Client: The target is a baseplate wedge subunit from an unclassified Ishigurovirus, possibly just one domain of it, and the binder is a nanobody.

Target sequence: MDKVNASYIAKEILTKSNQEITKTVNTIYECITDGMIRNRKTSTTFTTNYVNDFINEISKCPESIQDSVYTSIFGKFEQNGFDIDFKKSSEDPDKKSVYTVTIPVKIIVELSKNELTNSDLV

Starting nanobody: QVQLQESGGGLVQAGGSLRLSCVASGRTFSQNPMVWFRQAPGKERKFVAAIGTRFTRYAESVKGRFTISRDNAKNTVHLQMNSLKPEDTAVYYCHSYDFDTDKYYWGKGTQVTVSS

Computed backbone of the complex, before any changes:
């Protein structure tokens, strides 16, 4: 895009913001999934405080930008086959919103069937 | 319960190097990703680097200058900081998430001061 107009400026701002969101989301995703594997957890929880520790500069942005981070975390896990739930704490300002990440039982069952089938061939 | 203890901070001239260590006790260290954060005076705490068994990640401001590593036999994570700049001046915190209790743990921090 060669014209510097409102649309161009808005697009550049959104592109830079999305890049930072993506880097942050990927770091959180890797920390959580690596930990799940090493600790043999098929389900785990983490809070918005955990998320916010990785994105303190974004926390200075309008609330709509912050909600985009939380939505992107949800989408990242969903796109990679996890069940993910988000419970927002709106009744107590001191309580934190919580993500719950779970490996769907269907995936565990399918892999267990393949393991038993392969063992029978030995 | 996890306990984290940082060491290796100090005063160094710009362009110099420091090596931070974080020793973890309690639950099996090798099962948890470890993260370094830093907090400059009057500023919010910021991500520096993370290490798990399958990945490492760095903040853009430290890429190419800092290297995170771990020694699972000693339950220790290291942060090798090279080509230090005055803007690297901060308290550096080690951080871990305990997947058995779903709780976070922070060390008490170690001060790094880079003079010009």
């Amino acid at each position: 895009m060669d014209k510097v107009n409102a649309s161009y400026i808005a697009k550049e701002i959104l592109t830079k913001s999305n890049q930072e969101i993506t880097k942050t989301v990927n770091t959180i995703y890797e920390c959580i999934t690596d930990g799940m594997i090493r600790n043999r957890k098929t389900s785990t929880t983490f809070t918005t405080n955990y998320v916010n520790d990785f994105i303190n500069e974004i926390s200075k942005c309008p609330e709509s930008i912050q909600d985009s981070v939380y939505t992107s975390i949800f989408g990242k896990f969903e796109q990679n086959g996890f069940d993910i739930d988000f419970k927002k704490s709106s009744e107590d300002p001191d309580k934190k919103s919580v993500y719950t990440v779970t490996i769907p039982v269907k995936i565990i069952v399918e892999l267990s069937k393949n393991e038993l089938t392969n063992s029978d061939l030995v | 319960q996890v306990q984290l203890q940082e060491s290796g901070g100090g005063l160094v001239q710009a362009g110099g190097s420091l090596r931070l260590s974080c020793v973890a006790s309690g639950r099996t260290f090798s099962q948890n990703p470890m993260v370094w954060f830093r907090q400059a005076p009057g500023k919010e705490r910021k991500f520096v680097a993370a290490i798990g068994t399958r990945f490492t990640r760095y903040a853009e401001s430290v890429k190419g200058r800092f290297t995170i590593s771990r020694d699972n036999a000693k339950n220790t994570v290291h942060l090798q900081m090279n080509s230090l700049k005055p803007e690297d001046t901060a308290v550096y915190y080690c951080h871990s998430y305990d997947f058995d209790t779903d709780k976070y743990y922070w060390g008490k921090g170690t001060q790094v001061t880079v003079s010009s």

Where is the site?

Consultant: It covers the target's helical stretches from Lys23 to Asn39 and Tyr50 to Glu57, plus the strand from Ser43 to Thr47. Numbering is sequential along each chain, with no antibody scheme. All structures and outcomes here come from a prediction model, so real binding may differ.

Client: The first mutant combines p.Pro33Phe and p.Tyr104Asp. In CDR1, Pro33 rests against the target's Cys31, Asp34 and Gly35. In CDR3, Tyr104 hydrogen-bonds to target Thr47 and lies against Tyr50. What happens?

Consultant: It scores far below the starting design, the current parent sequence, and has no reliable docked position. Phenylalanine may crowd the helix while aspartate gives up aromatic packing, but their effects cannot be separated.

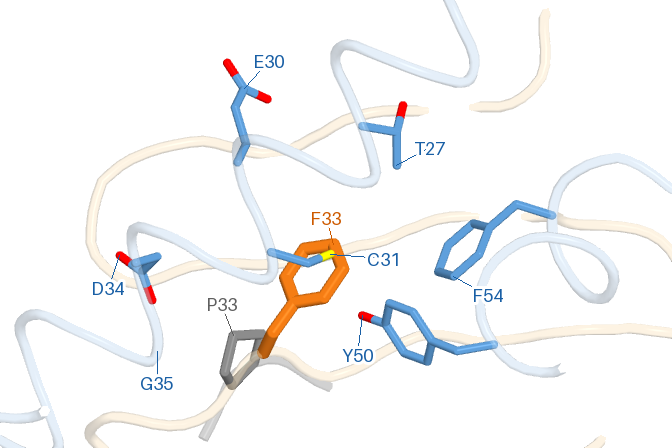
p.Pro33Phe laid onto the parent's pose near target Cys31, Asp34 and Gly35, with the old side chain gray, the new one orange and target residues blue. In every panel, a dashed line is a polar contact in that particular model; some don't hold up in repeat predictions, and the text doesn't count them.

Client: And p.Pro33Ile alone, at that same contact with Cys31, Asp34 and Gly35?

Consultant: It is predicted to bind much more weakly, and its placement is uncertain. Isoleucine is nonpolar too, so proline's compact ring or its restraint of the backbone probably matters.

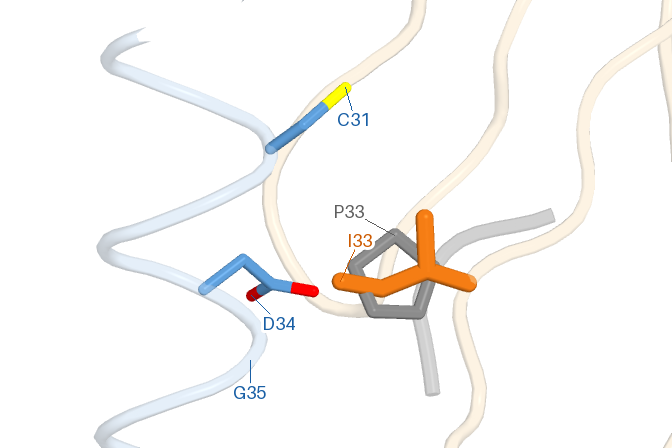
p.Pro33Ile beside target Cys31, Asp34 and Gly35.

Client: Ala50 in CDR2 only grazes the target's Cys31. What does p.Ala50Phe do?

Consultant: The modelled interaction gets much weaker, and no convincing complex forms. A light contact need not mean spare room, and the ring may simply not fit.

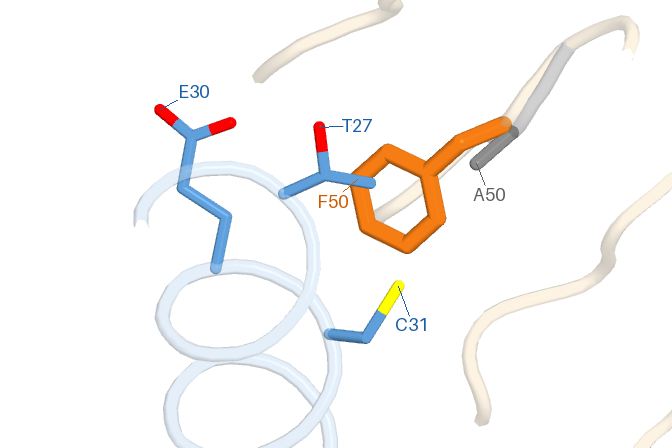
p.Ala50Phe overlaid on the parent's pose, with target Thr27, Glu30 and Cys31.

Client: What about p.His95Arg? This CDR3 histidine leans on the target's Tyr50.

Consultant: That ranks lower than the parent sequence. With no dependable pose, I can only suggest that a long, charged chain suits Tyr50 less well than a compact ring.

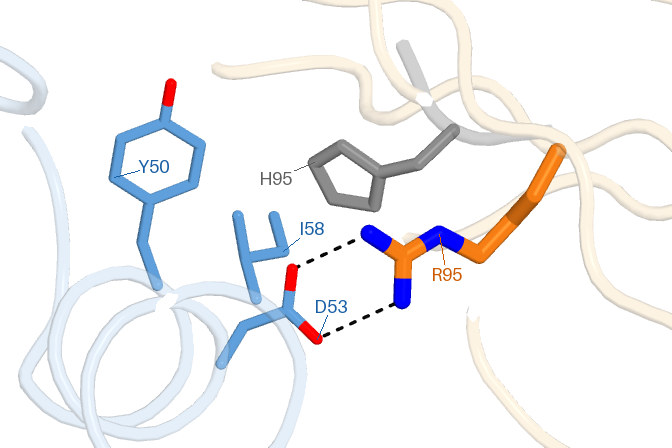
p.His95Arg near target Tyr50, Asp53 and Ile58.

Client: Take p.Phe99Arg with p.Tyr104Thr, both in CDR3. Phe99 nestles among target Ile32, Gly35, Asn39 and Thr44, while Tyr104 meets Thr47 and Tyr50.

Consultant: The pair is predicted to weaken binding. Arg99 keeps only Gly35 and Thr44, and Thr104 just brushes Tyr50 and Asp53. The binder's His95 gains a hydrogen bond to Asp53, but its Asn32, Pro33 and Asp102 lose contacts with Asn39, Gly35 and Thr45, respectively. Lost aromatic packing is a likely cause, though neither mutation is isolated.

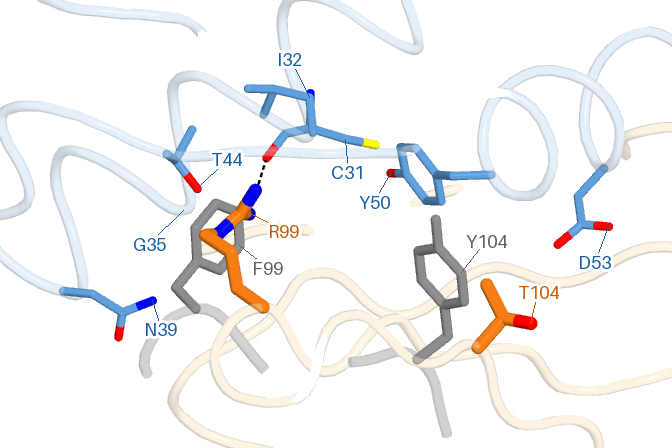
p.Phe99Arg and p.Tyr104Thr with target residues including Ile32, Gly35, Thr44 and Tyr50.

Client: Phe55 in CDR2 lies across the target's Glu30, Cys31 and Asp34. How does p.Phe55Met fare?

Consultant: It ranks far lower, without a settled binding position. Methionine is hydrophobic but flexible, which suggests this patch of helix prefers a flat, rigid ring.

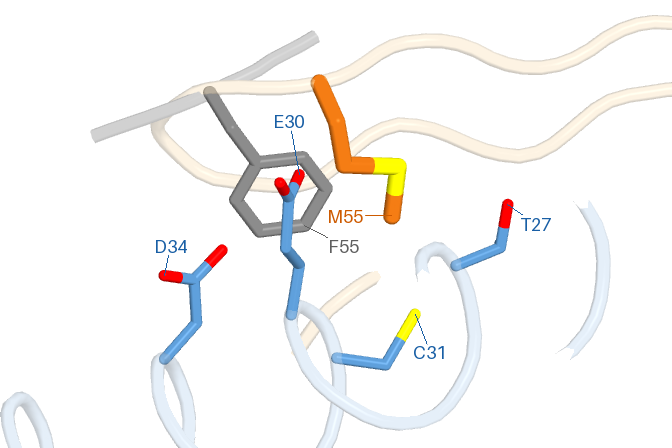
p.Phe55Met beside target Thr27, Glu30, Cys31 and Asp34.

Client: Suppose p.Phe55Leu, on that same patch, comes with p.Tyr97Trp. In CDR3, Tyr97 hydrogen-bonds to the target's Thr45 backbone and touches Tyr50.

Consultant: Predicted binding is far weaker, and the docking is unreliable. Losing the Phe55 ring could be enough to explain it, so we learn little about tryptophan at 97.

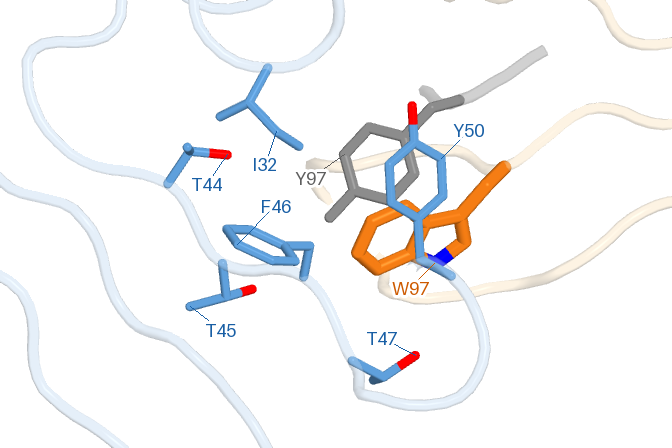
p.Tyr97Trp among target Ile32, Thr44 to Thr47, and Tyr50.

Client: Asp102 in CDR3 hydrogen-bonds to Thr44 and Thr45 on the target's strand. What comes of p.Asp102Glu?

Consultant: This mutant is predicted to bind more tightly and becomes the parent sequence. Glu102 keeps both bonds, adds one to the Thr45 backbone and also presses against that residue. The extra methylene probably lets the same carboxylate reach the strand more comfortably.

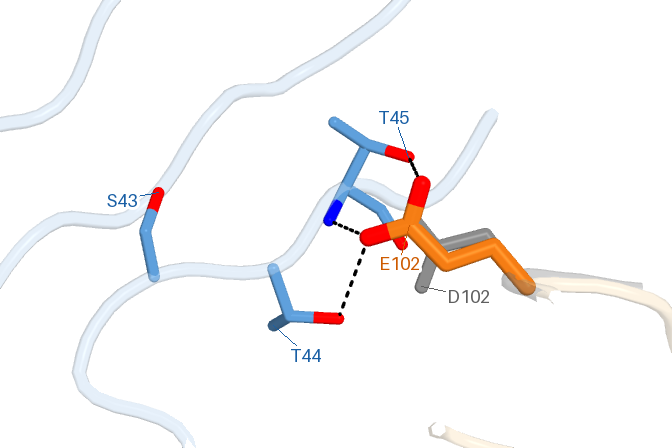
p.Asp102Glu beside target Ser43, Thr44 and Thr45.

Client: And p.Gln31Asn in CDR1? Gln31 rests on target Arg38, and its backbone hydrogen-bonds to Asn39.

Consultant: It scores about level with the parent sequence and is not kept. Asn31 retains those contacts and adds a hydrogen bond to Arg38, but an extra bond on paper need not improve the prediction.

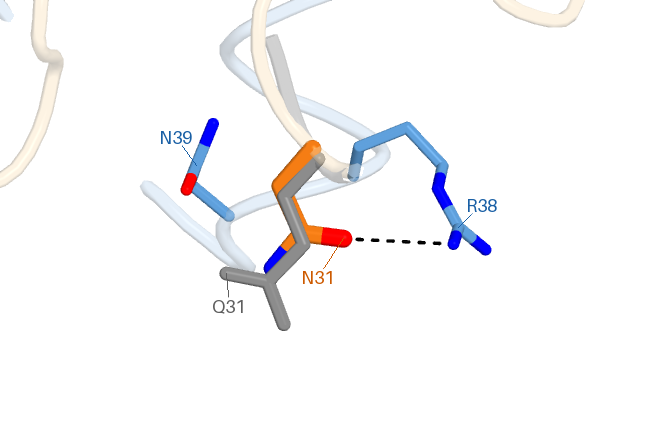
p.Gln31Asn with target Arg38 and Asn39.

Client: What does p.Phe55Lys do where the ring covers target Glu30, Cys31 and Asp34?

Consultant: It is predicted to weaken binding greatly, leaving no trustworthy pose. Lysine could in principle pair with either acid, but charge apparently cannot replace the ring's packing.

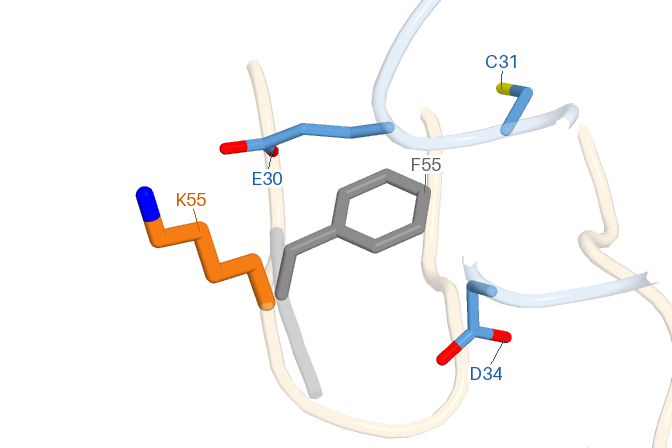
p.Phe55Lys superimposed on the parent's pose by target Glu30, Cys31 and Asp34.

Client: How about p.Pro33Gly, at the proline contacting target Cys31, Asp34 and Gly35?

Consultant: That falls far below the parent sequence. Gly33 makes no lasting contact, and the binder loses the links from its Asn32 to Asn39, His95 to Tyr50 and Glu102 to Thr44. Its Ser30 backbone gains a hydrogen bond to target Arg38, but its Arg70 comes close to that same positive charge. With both larger and smaller replacements ranking lower, proline seems to supply fit and loop shape.

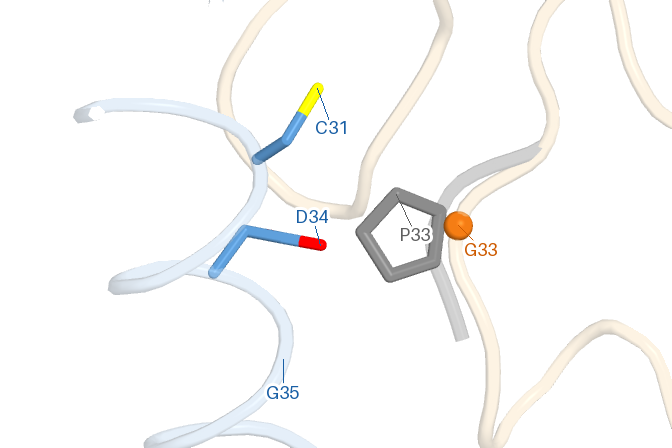
p.Pro33Gly beside target Cys31, Asp34 and Gly35.

Client: Arg57 in CDR2 runs along target Asn26 and Thr27 and forms a salt bridge with Glu30. What is the effect of p.Arg57Tyr?

Consultant: The modelled interaction gets weaker. Tyr57 touches all three residues but makes no polar bond to Glu30, so packing alone seems insufficient here.

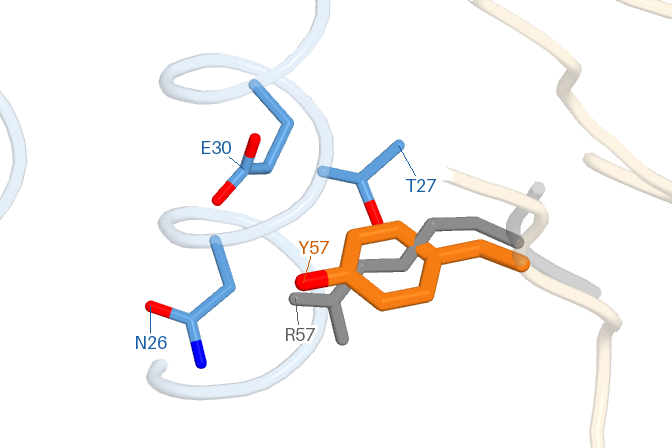
p.Arg57Tyr with target Asn26, Thr27 and Glu30.

Client: Consider p.Gly52Arg with p.Arg57Ser. Gly52 in CDR2 is only just in contact with target Asp34, and Arg57 has that bridge to Glu30.

Consultant: The mutant scores far below the parent sequence and cannot be placed with confidence. Arginine may be too big for the glycine's space, serine may be too short to reach Glu30, or both.

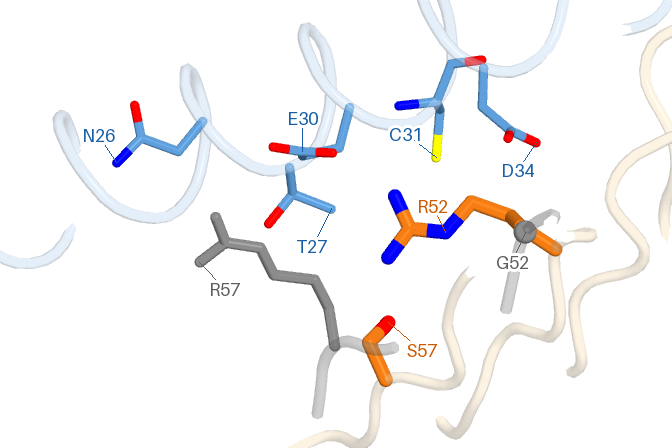
p.Gly52Arg and p.Arg57Ser near target Asn26, Thr27, Glu30, Cys31 and Asp34.

Client: And p.Gly52Ile with p.Asp100Asn? Gly52 skims target Asp34, while Asp100 in CDR3 forms a salt bridge with Lys41 in a target loop.

Consultant: Together they are predicted to bind much more weakly, with no clear docking position. Crowding at 52 would fit both mutants that enlarge it, but the removed charge at 100 may contribute.

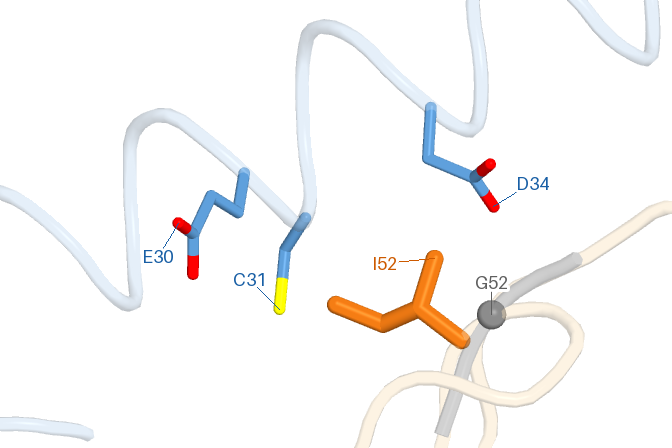
p.Gly52Ile beside target Glu30, Cys31 and Asp34.

Client: What if p.Phe55Arg is paired with p.Tyr97Asn? Phe55 covers target Glu30, Cys31 and Asp34, and Tyr97 bonds to the Thr45 backbone.

Consultant: The ranking drops steeply, and the pose is unresolved. Every replacement of Phe55 has gone this way, so asparagine at 97 cannot be judged separately.

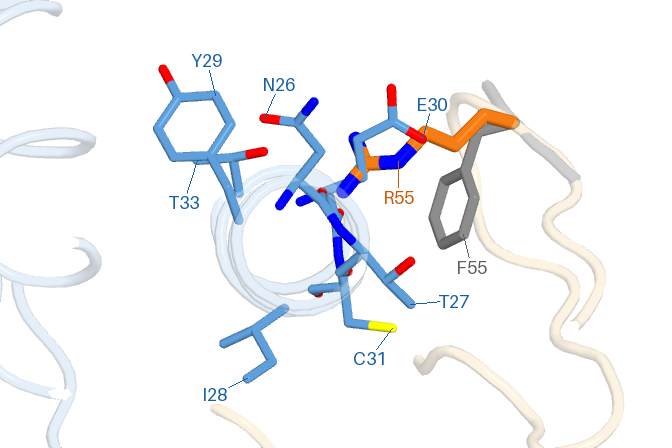
p.Phe55Arg laid onto the parent's pose, with target Asn26 to Cys31 and Thr33.

Client: Take p.Thr53Lys with p.Arg54Leu, in CDR2. Both original residues bond to target Asp34 through their backbones. Thr53 adds a side-chain hydrogen bond to it and touches Arg38. Arg54 lies against Asp34 and Ile37, salt-bridges the former and hydrogen-bonds to Thr33.

Consultant: Predicted binding is about unchanged, so the parent sequence stays. Both backbone bonds survive, but Leu54 makes no other contact, and Lys53 rests on Arg38, bringing like charges together. The binder's framework Glu44 gains bonds to the backbones of target Ile58 and Ser59. Those may offset the losses, or the old side-chain bonds may matter little.

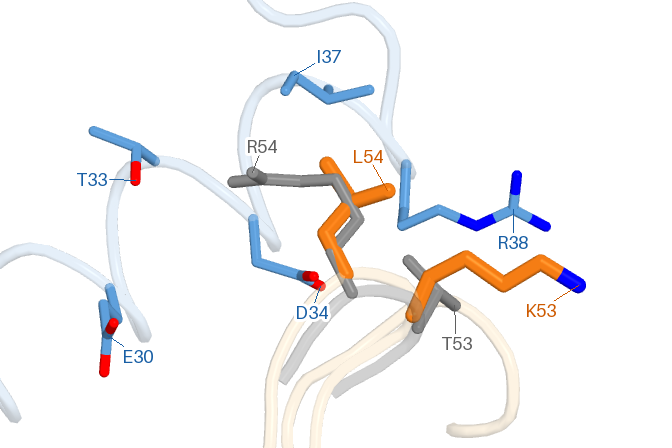
p.Thr53Lys and p.Arg54Leu near target Thr33, Asp34, Ile37 and Arg38.

Client: How does p.Gln31Asn do alongside p.Arg54Tyr? Gln31 contacts target Arg38 and Asn39, and Arg54 engages Thr33, Asp34 and Ile37.

Consultant: This pair scores above the parent sequence, and both mutations are carried forward. Asn31 again hydrogen-bonds to Arg38. Tyr54 keeps the backbone bond to Asp34 and lies against Ile37 and Arg38, while the salt bridge, the Thr33 bond and the binder's Thr53 side-chain bond to Asp34 disappear. Since p.Gln31Asn alone is neutral, the gain probably comes from the ring covering those two side chains, perhaps with help from Asn31.

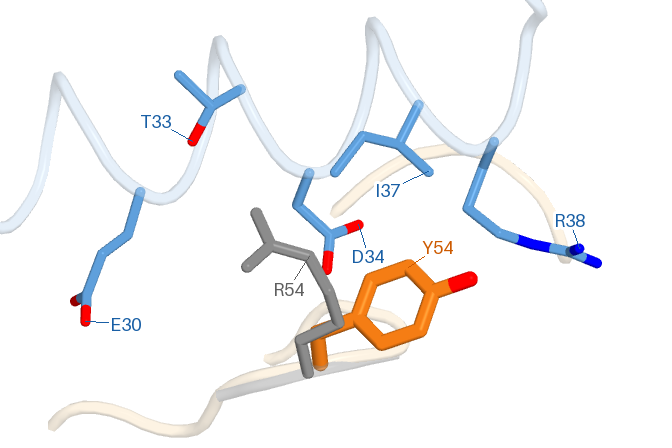
p.Arg54Tyr with target Thr33, Asp34, Ile37 and Arg38.

Client: What about p.Tyr97Lys, where the tyrosine hydrogen-bonds to the target's Thr45 backbone?

Consultant: It is predicted to strengthen binding and joins the parent sequence. Lys97 keeps that bond, adds one to Thr44 and fits against Ile32 and Tyr50. The binder's Glu102 now packs against Thr44 too, although its Asp100 loses the salt bridge to Lys41. Lysine likely suits the spot because its hydrocarbon stem meets nonpolar surface while its amine reaches the strand's oxygens.

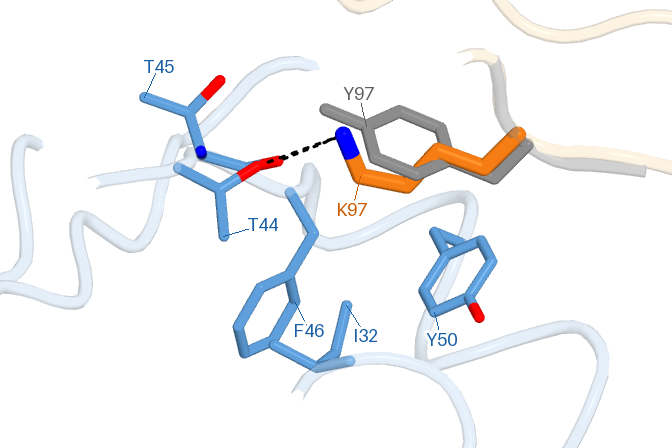
p.Tyr97Lys among target Ile32, Thr44, Thr45, Phe46 and Tyr50.

Client: And p.Arg57Gln? Arg57 now touches target Thr27 and Glu30, and still forms its salt bridge.

Consultant: It ranks about the same, and arginine is retained. Gln57 stays against Thr27 and hydrogen-bonds to Glu30. Taken with the tyrosine mutant, this suggests that a polar bond to Glu30 matters more than a positive charge.

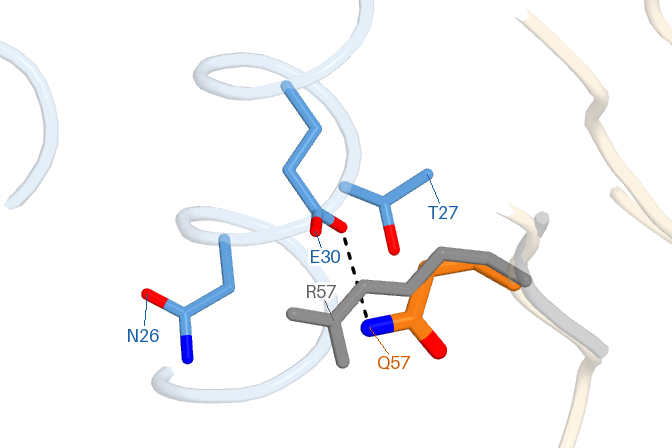
p.Arg57Gln near target Asn26, Thr27 and Glu30.

Client: Which design comes out best overall?

Consultant: The one carrying p.Gln31Asn, p.Arg54Tyr, p.Tyr97Lys and p.Asp102Glu. It ranks far higher than the start, and its interface is predicted with confidence.

Final sequence: QVQLQESGGGLVQAGGSLRLSCVASGRTFSNNPMVWFRQAPGKERKFVAAIGTYFTRYAESVKGRFTISRDNAKNTVHLQMNSLKPEDTAVYYCHSKDFDTEKYYWGKGTQVTVSS

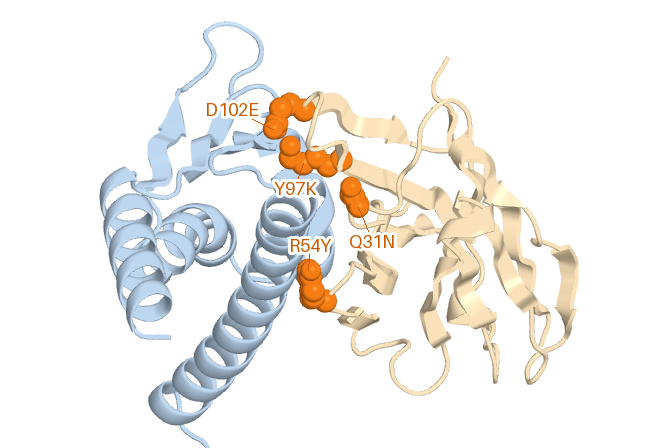
The final complex, with the target pale blue, the binder pale orange and side chains that differ from the start as orange spheres.

Client: So what does this target want from a binder?

Consultant: The predictions favor a close fit to the target helix around Cys31 and Asp34, supplied by the binder's Pro33 and Phe55, with a small residue at 50 and probably glycine at 52. Binder position 57 needs a long polar side chain that bonds to Glu30, and 54 appears to benefit from an aromatic ring over Ile37 and Arg38. Either amide serves at 31.

Along the target's Thr44 and Thr45, the predictions favor long hydrogen-bonding side chains, namely Lys97 and Glu102. The binder's Phe99 and Tyr104 look worth keeping, though they are only changed in pairs. Its framework Phe37, Phe47 and Trp106 cover target Asp53 and Phe54, and its Arg45 and Glu60 form salt bridges with Asp53 and Lys23, but those positions are untested.

Avoid replacing the binder's Pro33 or Phe55, adding bulk at 50 or 52, putting arginine at 95, or trading the polar bond at 57 for packing alone.